Scientist: The target is an HTH marR-type domain-containing protein from Pararobbsia.

Target sequence: MADRLMRTETAQCLARESLNEEQYRILLSFDGPRQHTFKELRDKALTNVATLAMNVDRLDERKLVNKMRDPSHKRRTYASITDEGRALVDRVQHDVERAHTEVERAFGTSNASMLKNLLVEFVRVGEVAH

Starting minibinder: MSRRQQTLIMLANFIKKALTMIPPSSFGFLFEKDLLIALDELDKTGSKSQSARDKMKLLDDMLALARKIQASDDEKEQMEYANQIISLVEEAAN

Backbone model:
């Protein structure tokens, strides 16, 4: 019974690429190919320093990121995403979008649009009275 | 009733409807995408008003819950988070 409980659509897509959600959030935190400090990545990935360091090491082993140290050695560490890391993110994003479309179809396109429209309306409503 | 209040009441009722039609995990998946769109729309307004800050907080709180739904593999727990989203919307409508 427990083995048949649903897993998240994103987690299923990530499992095909041997990633967990924390690793995926770290990969998504890169803004282009530039170097990023661990502070930037930690804040964007909503994680702690120890968890970030462990996962960056694992991603570096897989050649999905490059971990780099400041020439003055260990006081500052940076990371950048590799071409393979970007390609992996693109594959997962494609699979997640396809899964999203399937759920929208099951919910109904009109219903899915209404849910979105109510949120956008909430953002846009600025005045309480006319 | 204000347009804001009407919209939030409609949203709460529509979320309840959605949970009768699709599993909470599917709802969390759909709702996260819509919340990100809404947050981007709010950011594009450039508004720094108290109203914009209040909207931002509500959307951020719901986003955290939608992500907790997706992170859970226990349907009972998923439904508890979904009900918390409904409660946040209903409280904001008052």
């Amino acid at each position: 019974m427990a083995d048949r409980l649903m897993r998240t659509e994103t987690a299923q897509c990530l499992a095909r690429e041997s990633l967990n959600e924390e690793q995926y959030r770290i990969l998504l935190s890169f803004d282009g190919p530039r170097q990023h400090t661990f502070k930037e990545l930690r804040d964007k990935a909503l994680t702690n320093v120890a968890t970030l360091a462990m996962n960056v090491d694992r991603l570096d082993e897989r050649k999905l990121v490059n971990k780099m140290r400041d020439p003055s050695h260990k006081r500052r560490t940076y990371a950048s995403i590799t071409d393979e890391g970007r390609a992996l993110v693109d594959r997962v994003q494609h699979d997640v979008e396809r899964a999203h479309t399937e759920v929208e179809r099951a919910f109904g396109t009109s219903n899915a649009s209404m849910l979105k429209n109510l949120l956008v309306e909430f953002v846009r409503v600025g005045e309480v009275a006319h | 009733m204000s347009r804001r209040q009407q919209t939030l009441i409609m949203l709460a009722n529509f979320i309840k409807k959605a949970l009768t039609m699709i599993p909470p995990s599917s709802f969390g998946f759909l709702f996260e995408k819509d919340l990100l769109i809404a947050l981007d729309e709010l950011d594009k307004t450039g508004s720094k008003s108290q109203s914009a800050r209040d909207k931002m907080k509500l959307l951020d709180d719901m986003l955290a819950l939608a992500r907790k739904i997706q992170a859970s593999d226990d349907e009972k727990e998923q439904m508890e988070y979904a009900n918390q989203i409904i409660s946040l919307v209903e409280e904001a409508a008052n």

All structures and outcomes here are computed, and none is measured.

The first round changes the binder from F to Y at position 27 and K to I at 55. F27 grazes target L115, while K55 rests on target F122 and V123 and hydrogen-bonds to the backbone of V123 and V125. What happens?

Colleague: Predicted affinity decreases, so the starting design remains the template, our running best. Y27 has no steady contact. I55 keeps the packing and adds target G126, but cannot make lysine's side-chain hydrogen bonds, which may be part of the cost.

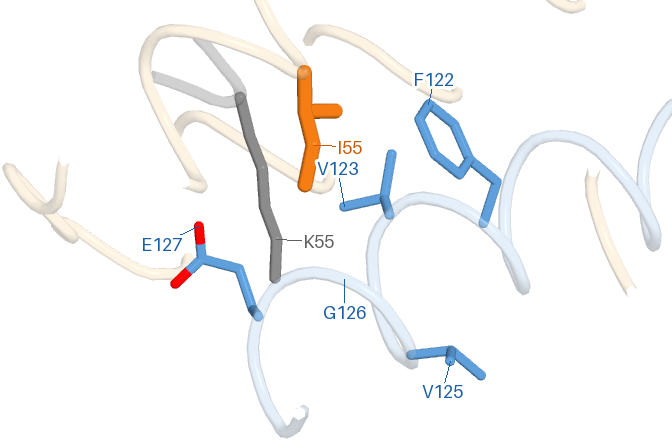
K to I at 55 near target F122, V123 and V125, with the old side chain gray, the new one orange and target residues blue. Each close-up shows one of several predicted models, with close polar atoms joined by dashes; the discussion ignores those that don't recur across predictions.

Scientist: What about K to R at 33 and E to R at 75? K33, on helix 2, forms a salt bridge with target E97 and lies against H100. E75 has no steady partner.

Colleague: Predicted affinity is about the same, and the template stays. R33 repeats lysine's contacts, as its shared charge would suggest, and R75 remains unengaged.

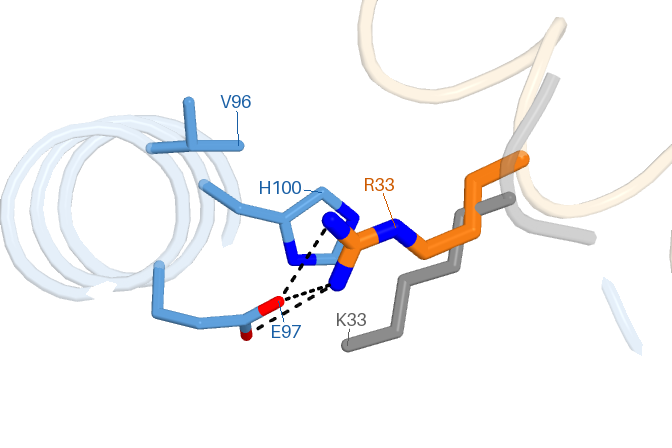
K to R at 33, with target E97 and H100.

Scientist: Next are S to N at 26, which sits against target V103, and L to R at 59, which brushes target L119, F122 and V123.

Colleague: The pair comes out level in the prediction and is not kept. N26 still meets V103, and R59 only grazes target E127. The binder shifts, with gains and losses of contact that perhaps cancel.

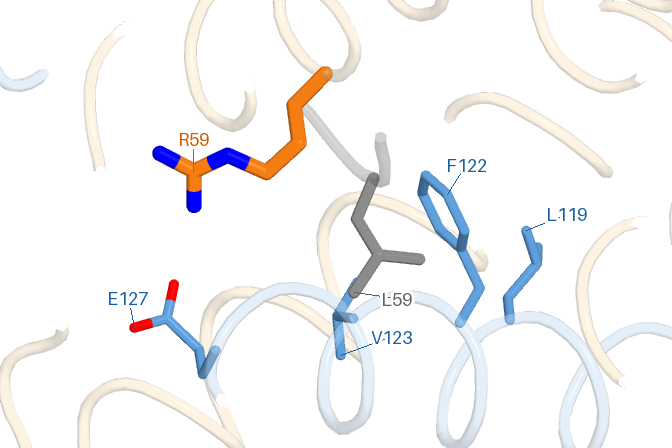
L to R at 59, with target L119, F122, V123 and E127.

Scientist: And T to I at 7 with K to P at 33? T7, on helix 1, touches target E121 and F122, and K33 pairs with target E97.

Colleague: Predicted affinity hardly moves, so neither carries forward. I7 adds target V125, while P33 loses the salt bridge and barely reaches target H100. Either the effects offset or that bridge matters little in this design.

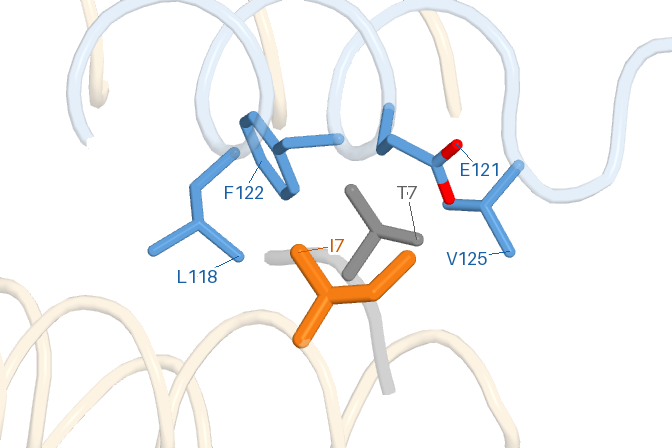
T to I at 7, with target E121, F122 and V125.

Scientist: Consider R to A at 3 and L to I at 58. R3 bridges to target E121 and touches V125, and L58 lies on target F122.

Colleague: The computed effect is neutral, leaving the template unchanged. A3 keeps V125 and I58 keeps F122. The salt bridge to E121 disappears, so it seems dispensable.

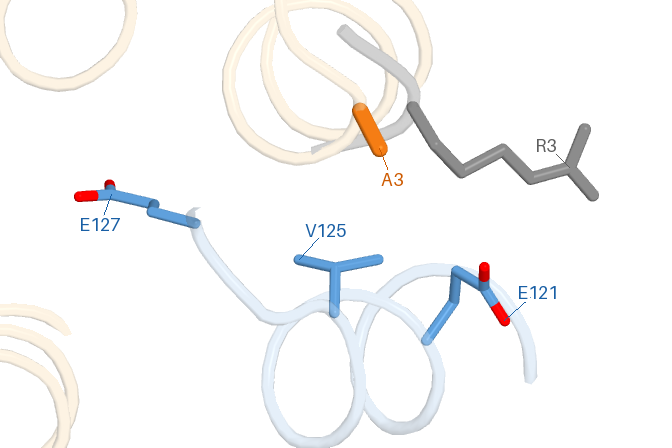
R to A at 3, with target E121 and V125.

Scientist: How about D to Y at 34, which touches target K116, and L to F at 58, on target F122?

Colleague: Predicted affinity increases, and both enter the template. Y34 spreads over target H100, A112, L115 and K116 and hydrogen-bonds to E104, while F58 stays on F122. Tyrosine plausibly suits this mixed surface, its ring covering nonpolar atoms and its hydroxyl reaching the acid, though the mutations are not separated.

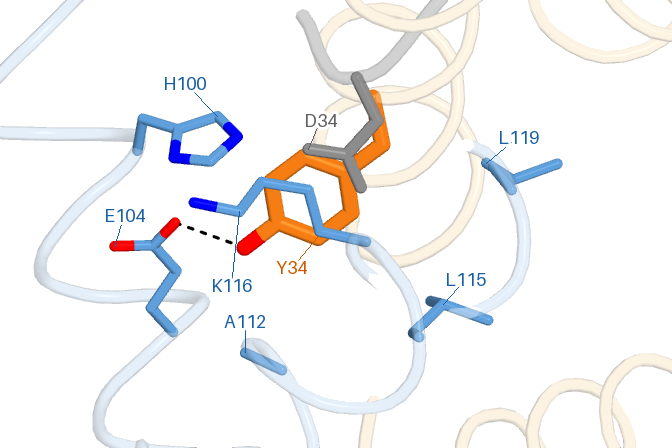
D to Y at 34, with target H100, E104, A112, L115 and K116.

Scientist: Now take F to D at 29 and K to R at 33. F29 covers target E9, V96, A99, H100 and V103, and K33 meets target E97 and H100.

Colleague: This comes out ahead in the prediction and becomes the template. D29 trades that packing for a hydrogen bond to target T8, despite the like charge of target E21 nearby. R33 keeps lysine's partners. Binder E32 gains a salt bridge to target R25, and binder R67 also settles against R25, despite their matching charges. Removing the ring may let this part of the target draw closer, but arginine could contribute too.

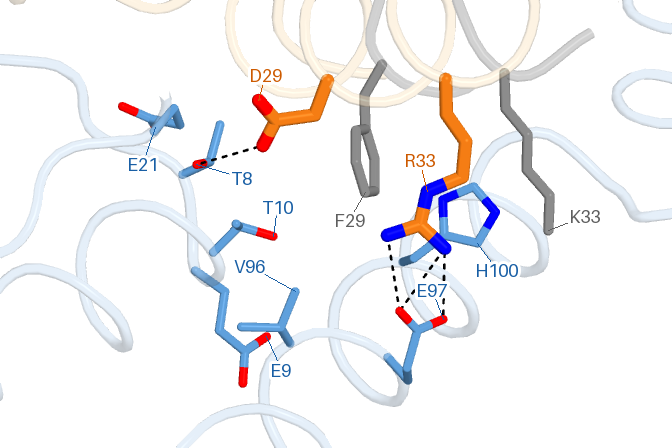
F to D at 29 and K to R at 33, with target T8, E21, E97 and H100.

Scientist: What of S to R at 51 and F to L at 58? S51 hydrogen-bonds to target E127, and F58 contacts target F122.

Colleague: There is little change in predicted affinity, and the template holds. R51 bonds to the backbone of target G126 instead. L58 still meets F122, joined by binder L59, so an aromatic at 58 looks unnecessary here.

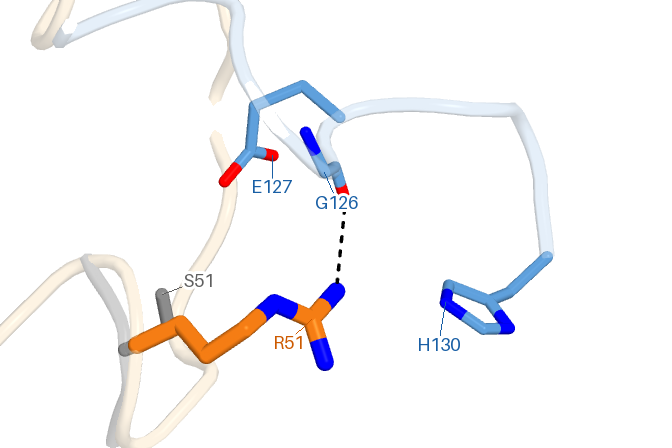
S to R at 51, with target G126 and E127.

Scientist: Then there are E to Q at 32, which bridges to target R25, and L to E at 36, which leans on target L46.

Colleague: The combination is computed to be unfavorable and is dropped. Neither new residue holds a steady contact, and binder D29 loses its bond to target T8. Removing the charge opposite R25 and putting one beside the greasy L46 could each hurt.

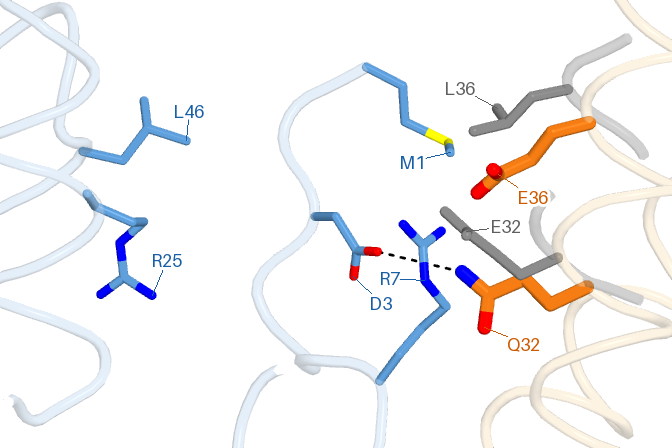
E to Q at 32 and L to E at 36, with target R25 and L46.

Scientist: Suppose we have L to N at 36, again the partner of target L46, and L to M at 59, which skims target L119, F122 and V123.

Colleague: Predicted affinity is lower, so the template stands. M59 settles on L119 and V123, but N36 lets go of L46, and binder D29 again leaves target T8. A polar side chain at 36 is the likely problem, even without a charge.

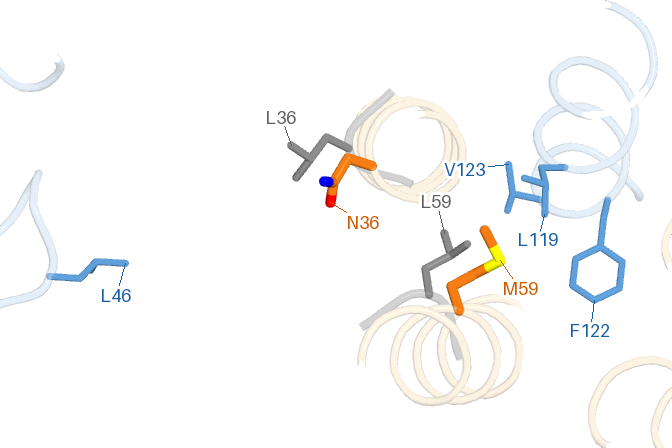
L to M at 59 and L to N at 36, with target L46, L119 and V123.

Scientist: What follows from I to W at 15 and D to H at 29? I15 barely reaches target L115, and D29 hydrogen-bonds to target T8.

Colleague: Predicted affinity decreases sharply, and both are discarded. W15 finds no steady partner, H29 merely grazes target T10, and binder E32 and R67 lose target R25. Histidine may disrupt that polar patch, or bulky tryptophan may disturb the binder's own packing.

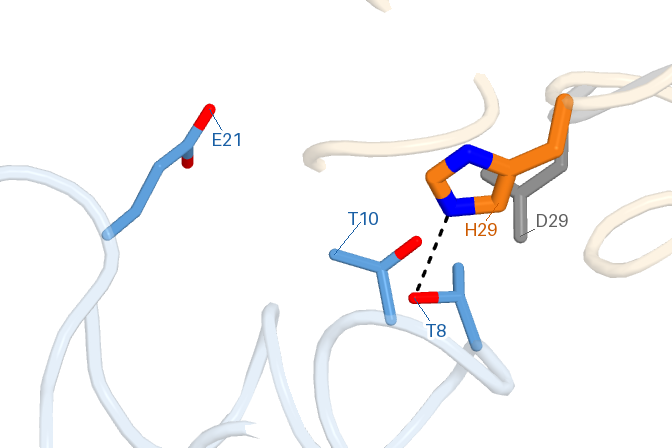
D to H at 29, with target T8, T10 and E21.

Scientist: Next come L to V at 35, against target L119, and L to Y at 36, against target L46.

Colleague: They are computed to be favorable, and the template takes both. V35 retains L119. Y36 retains L46 and adds a hydrogen bond to the backbone of target K44. Tyrosine probably helps by supplying a polar tip without giving up nonpolar bulk, although valine's share is unknown.

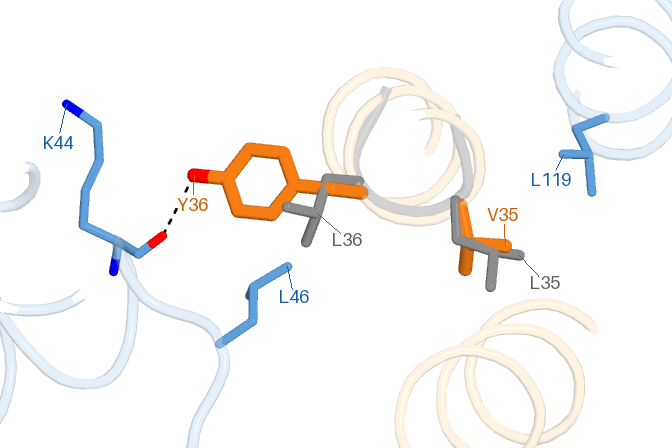
L to Y at 36 and L to V at 35, with target K44, L46 and L119.

Scientist: How do F to Q at 31 and R to Q at 33 fare? F31 lies on target L115 and L119, and R33 engages target E97 and H100.

Colleague: They come out far behind in the prediction and are left out. Q31 scarcely touches the leucines. Q33 hydrogen-bonds to H100 but loses E97, and binder E32 parts from target R25. An amide is probably a poor cover for leucines, and the lost salt bridges may add to the cost.

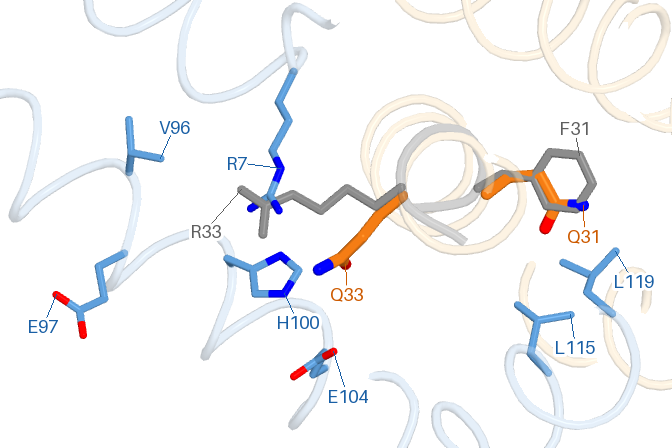
R to Q at 33 and F to Q at 31, with target E97, H100, L115 and L119.

Scientist: And R to K at 33 with F to L at 58? R33 pairs with target E97 beside H100, and F58 sits on target F122.

Colleague: Predicted affinity is much lower, and the template is retained. K33 keeps H100 but switches its bridge to target E104, while L58 stays on F122. Binder E32 loses target R25, and binder K17 loses target N111. Both positions tolerated these residues earlier, so the contacts don't fully explain the drop. Arginine may matter more in the present template.

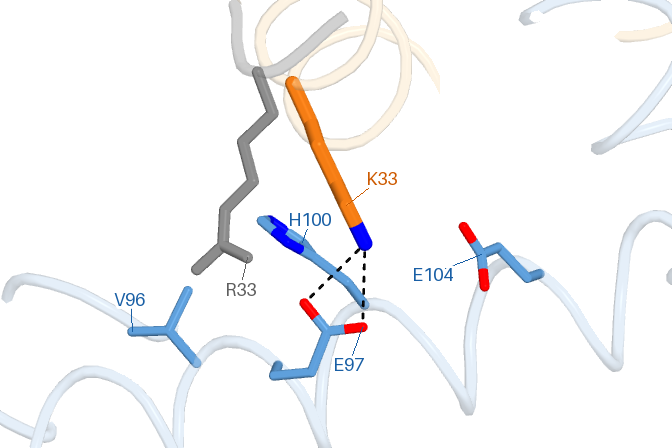
R to K at 33, with target E97, H100 and E104.

Scientist: What about D to E at 29, bonded to target T8, and E to D at 75, which now touches target M6?

Colleague: The prediction is essentially a tie, so the template stays. E29 bonds to target T8 and T10, and D75 keeps M6. Either acid seems to serve at these positions.

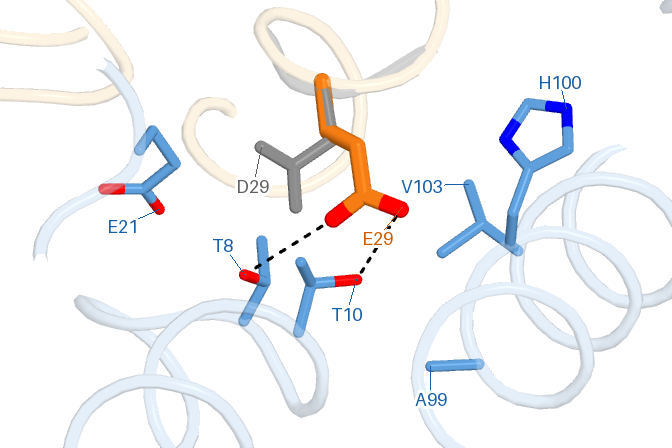
D to E at 29, with target T8, T10 and E21.

Scientist: Take Y to D at 36 and D to L at 73. Y36 holds target K44 and L46. D73, in a loop, lies along target L5 and R7 and shares a backbone hydrogen bond with M6.

Colleague: The pair is computed to be strongly unfavorable and is set aside. Both positions lose all steady contact, and binder D29 comes off target T8. That fits the earlier trouble with acids and amides at 36, though releasing the target's N-terminal stretch may count as well.

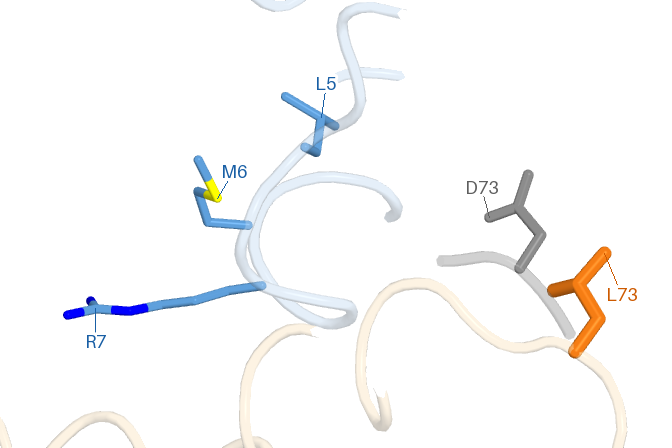
D to L at 73, with target L5, M6 and R7.

Scientist: Now L to Q at 8, on target F122, and E to D at 41, on target V120?

Colleague: Predicted affinity is about unchanged, and neither is adopted. Q8 still contacts F122, and D41 forms a salt bridge with target R124. Binder L11 slips off target L118, so small gains and losses may balance.

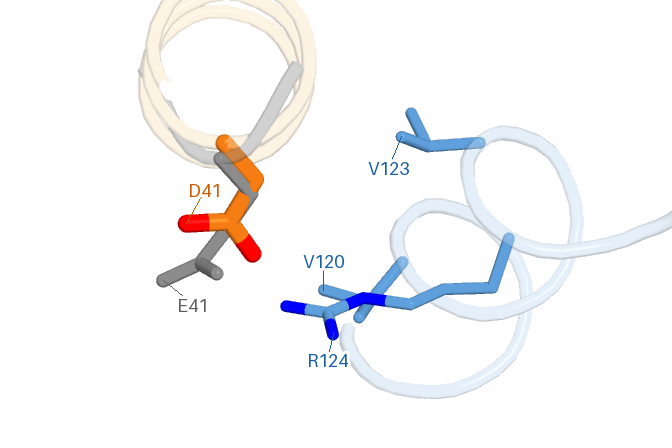
E to D at 41, with target V120 and R124.

Scientist: What happens with F to L at 14 and I to M at 15? F14 covers target N111, M114 and L118, while I15 brushes target L115.

Colleague: They come out even with the template in the prediction and are not kept. L14 exchanges L118 for target F107 and L115, and M15 remains marginal. Nonpolar character at 14 seems sufficient without a ring.

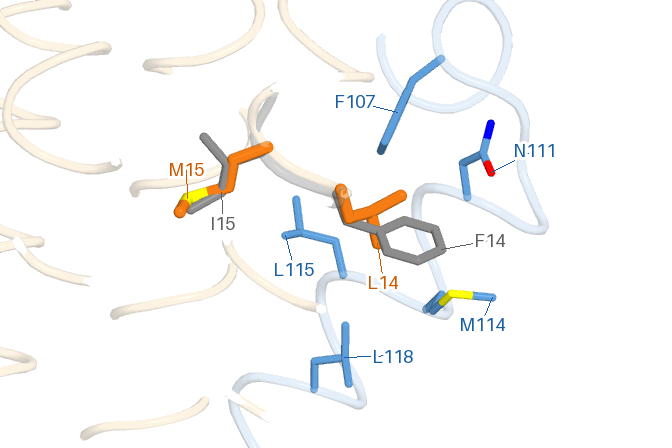
F to L at 14 and I to M at 15, with target F107, N111, M114, L115 and L118.

Scientist: And S to Y at 25, which grazes target M6 and T8, with L to V at 59, on target F122?

Colleague: Predicted affinity decreases, so the template stays. Y25 lies across target M6, R7 and T8, and V59 keeps F122, but binder L30 loses target E104 and binder Q70 loses target E21. The larger ring may displace its neighbors, or valine may support helix 3 less well.

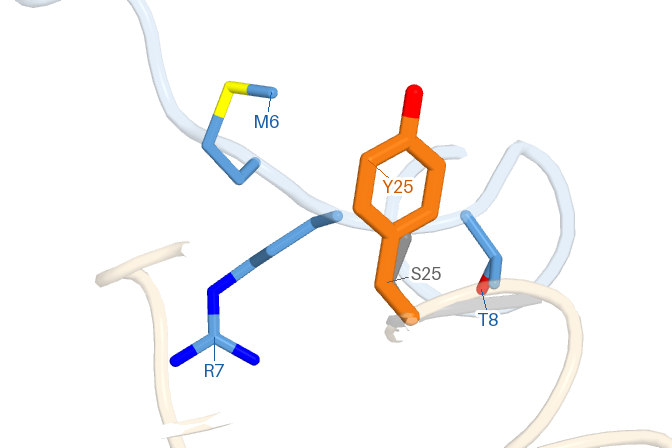
S to Y at 25, with target M6, R7 and T8.

Scientist: Which design is best overall, and what does this target want?

Colleague: The best carries D29, R33, Y34, V35, Y36 and F58. Its predicted affinity is far higher than the starting design's, and its modelled interface is confident.

Final sequence: MSRRQQTLIMLANFIKKALTMIPPSSFGDLFERYVYIALDELDKTGSKSQSARDKMKFLDDMLALARKIQASDDEKEQMEYANQIISLVEEAAN

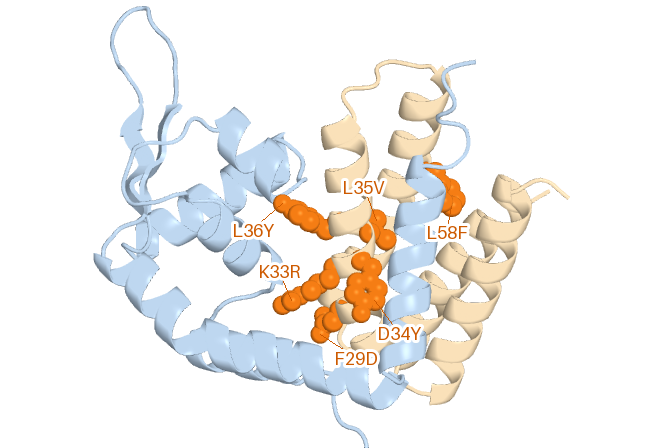
The whole final complex, with the target pale blue, the binder pale orange and side chains that differ from the start as orange spheres.

Colleague: The predictions favor nonpolar cover for target F107, L115, L118, L119 and F122, supplied by binder positions including 11, 14, 30, 31, 35 and 58. They favor tyrosine at 34, reaching target E104, and at 36, spanning target L46 and the K44 backbone. Around that core, they favor an acid at 29 by target T8, glutamate at 32 for target R25, arginine at 33 for target E97, and lysine at 55 for the backbone of target V123 and V125.

Since the mutations come in pairs, these preferences are inferences. The clearest thing to avoid is an acid or amide at 36. Also suspect are a polar residue at 31, histidine at 29 and large rings at 15 or 25.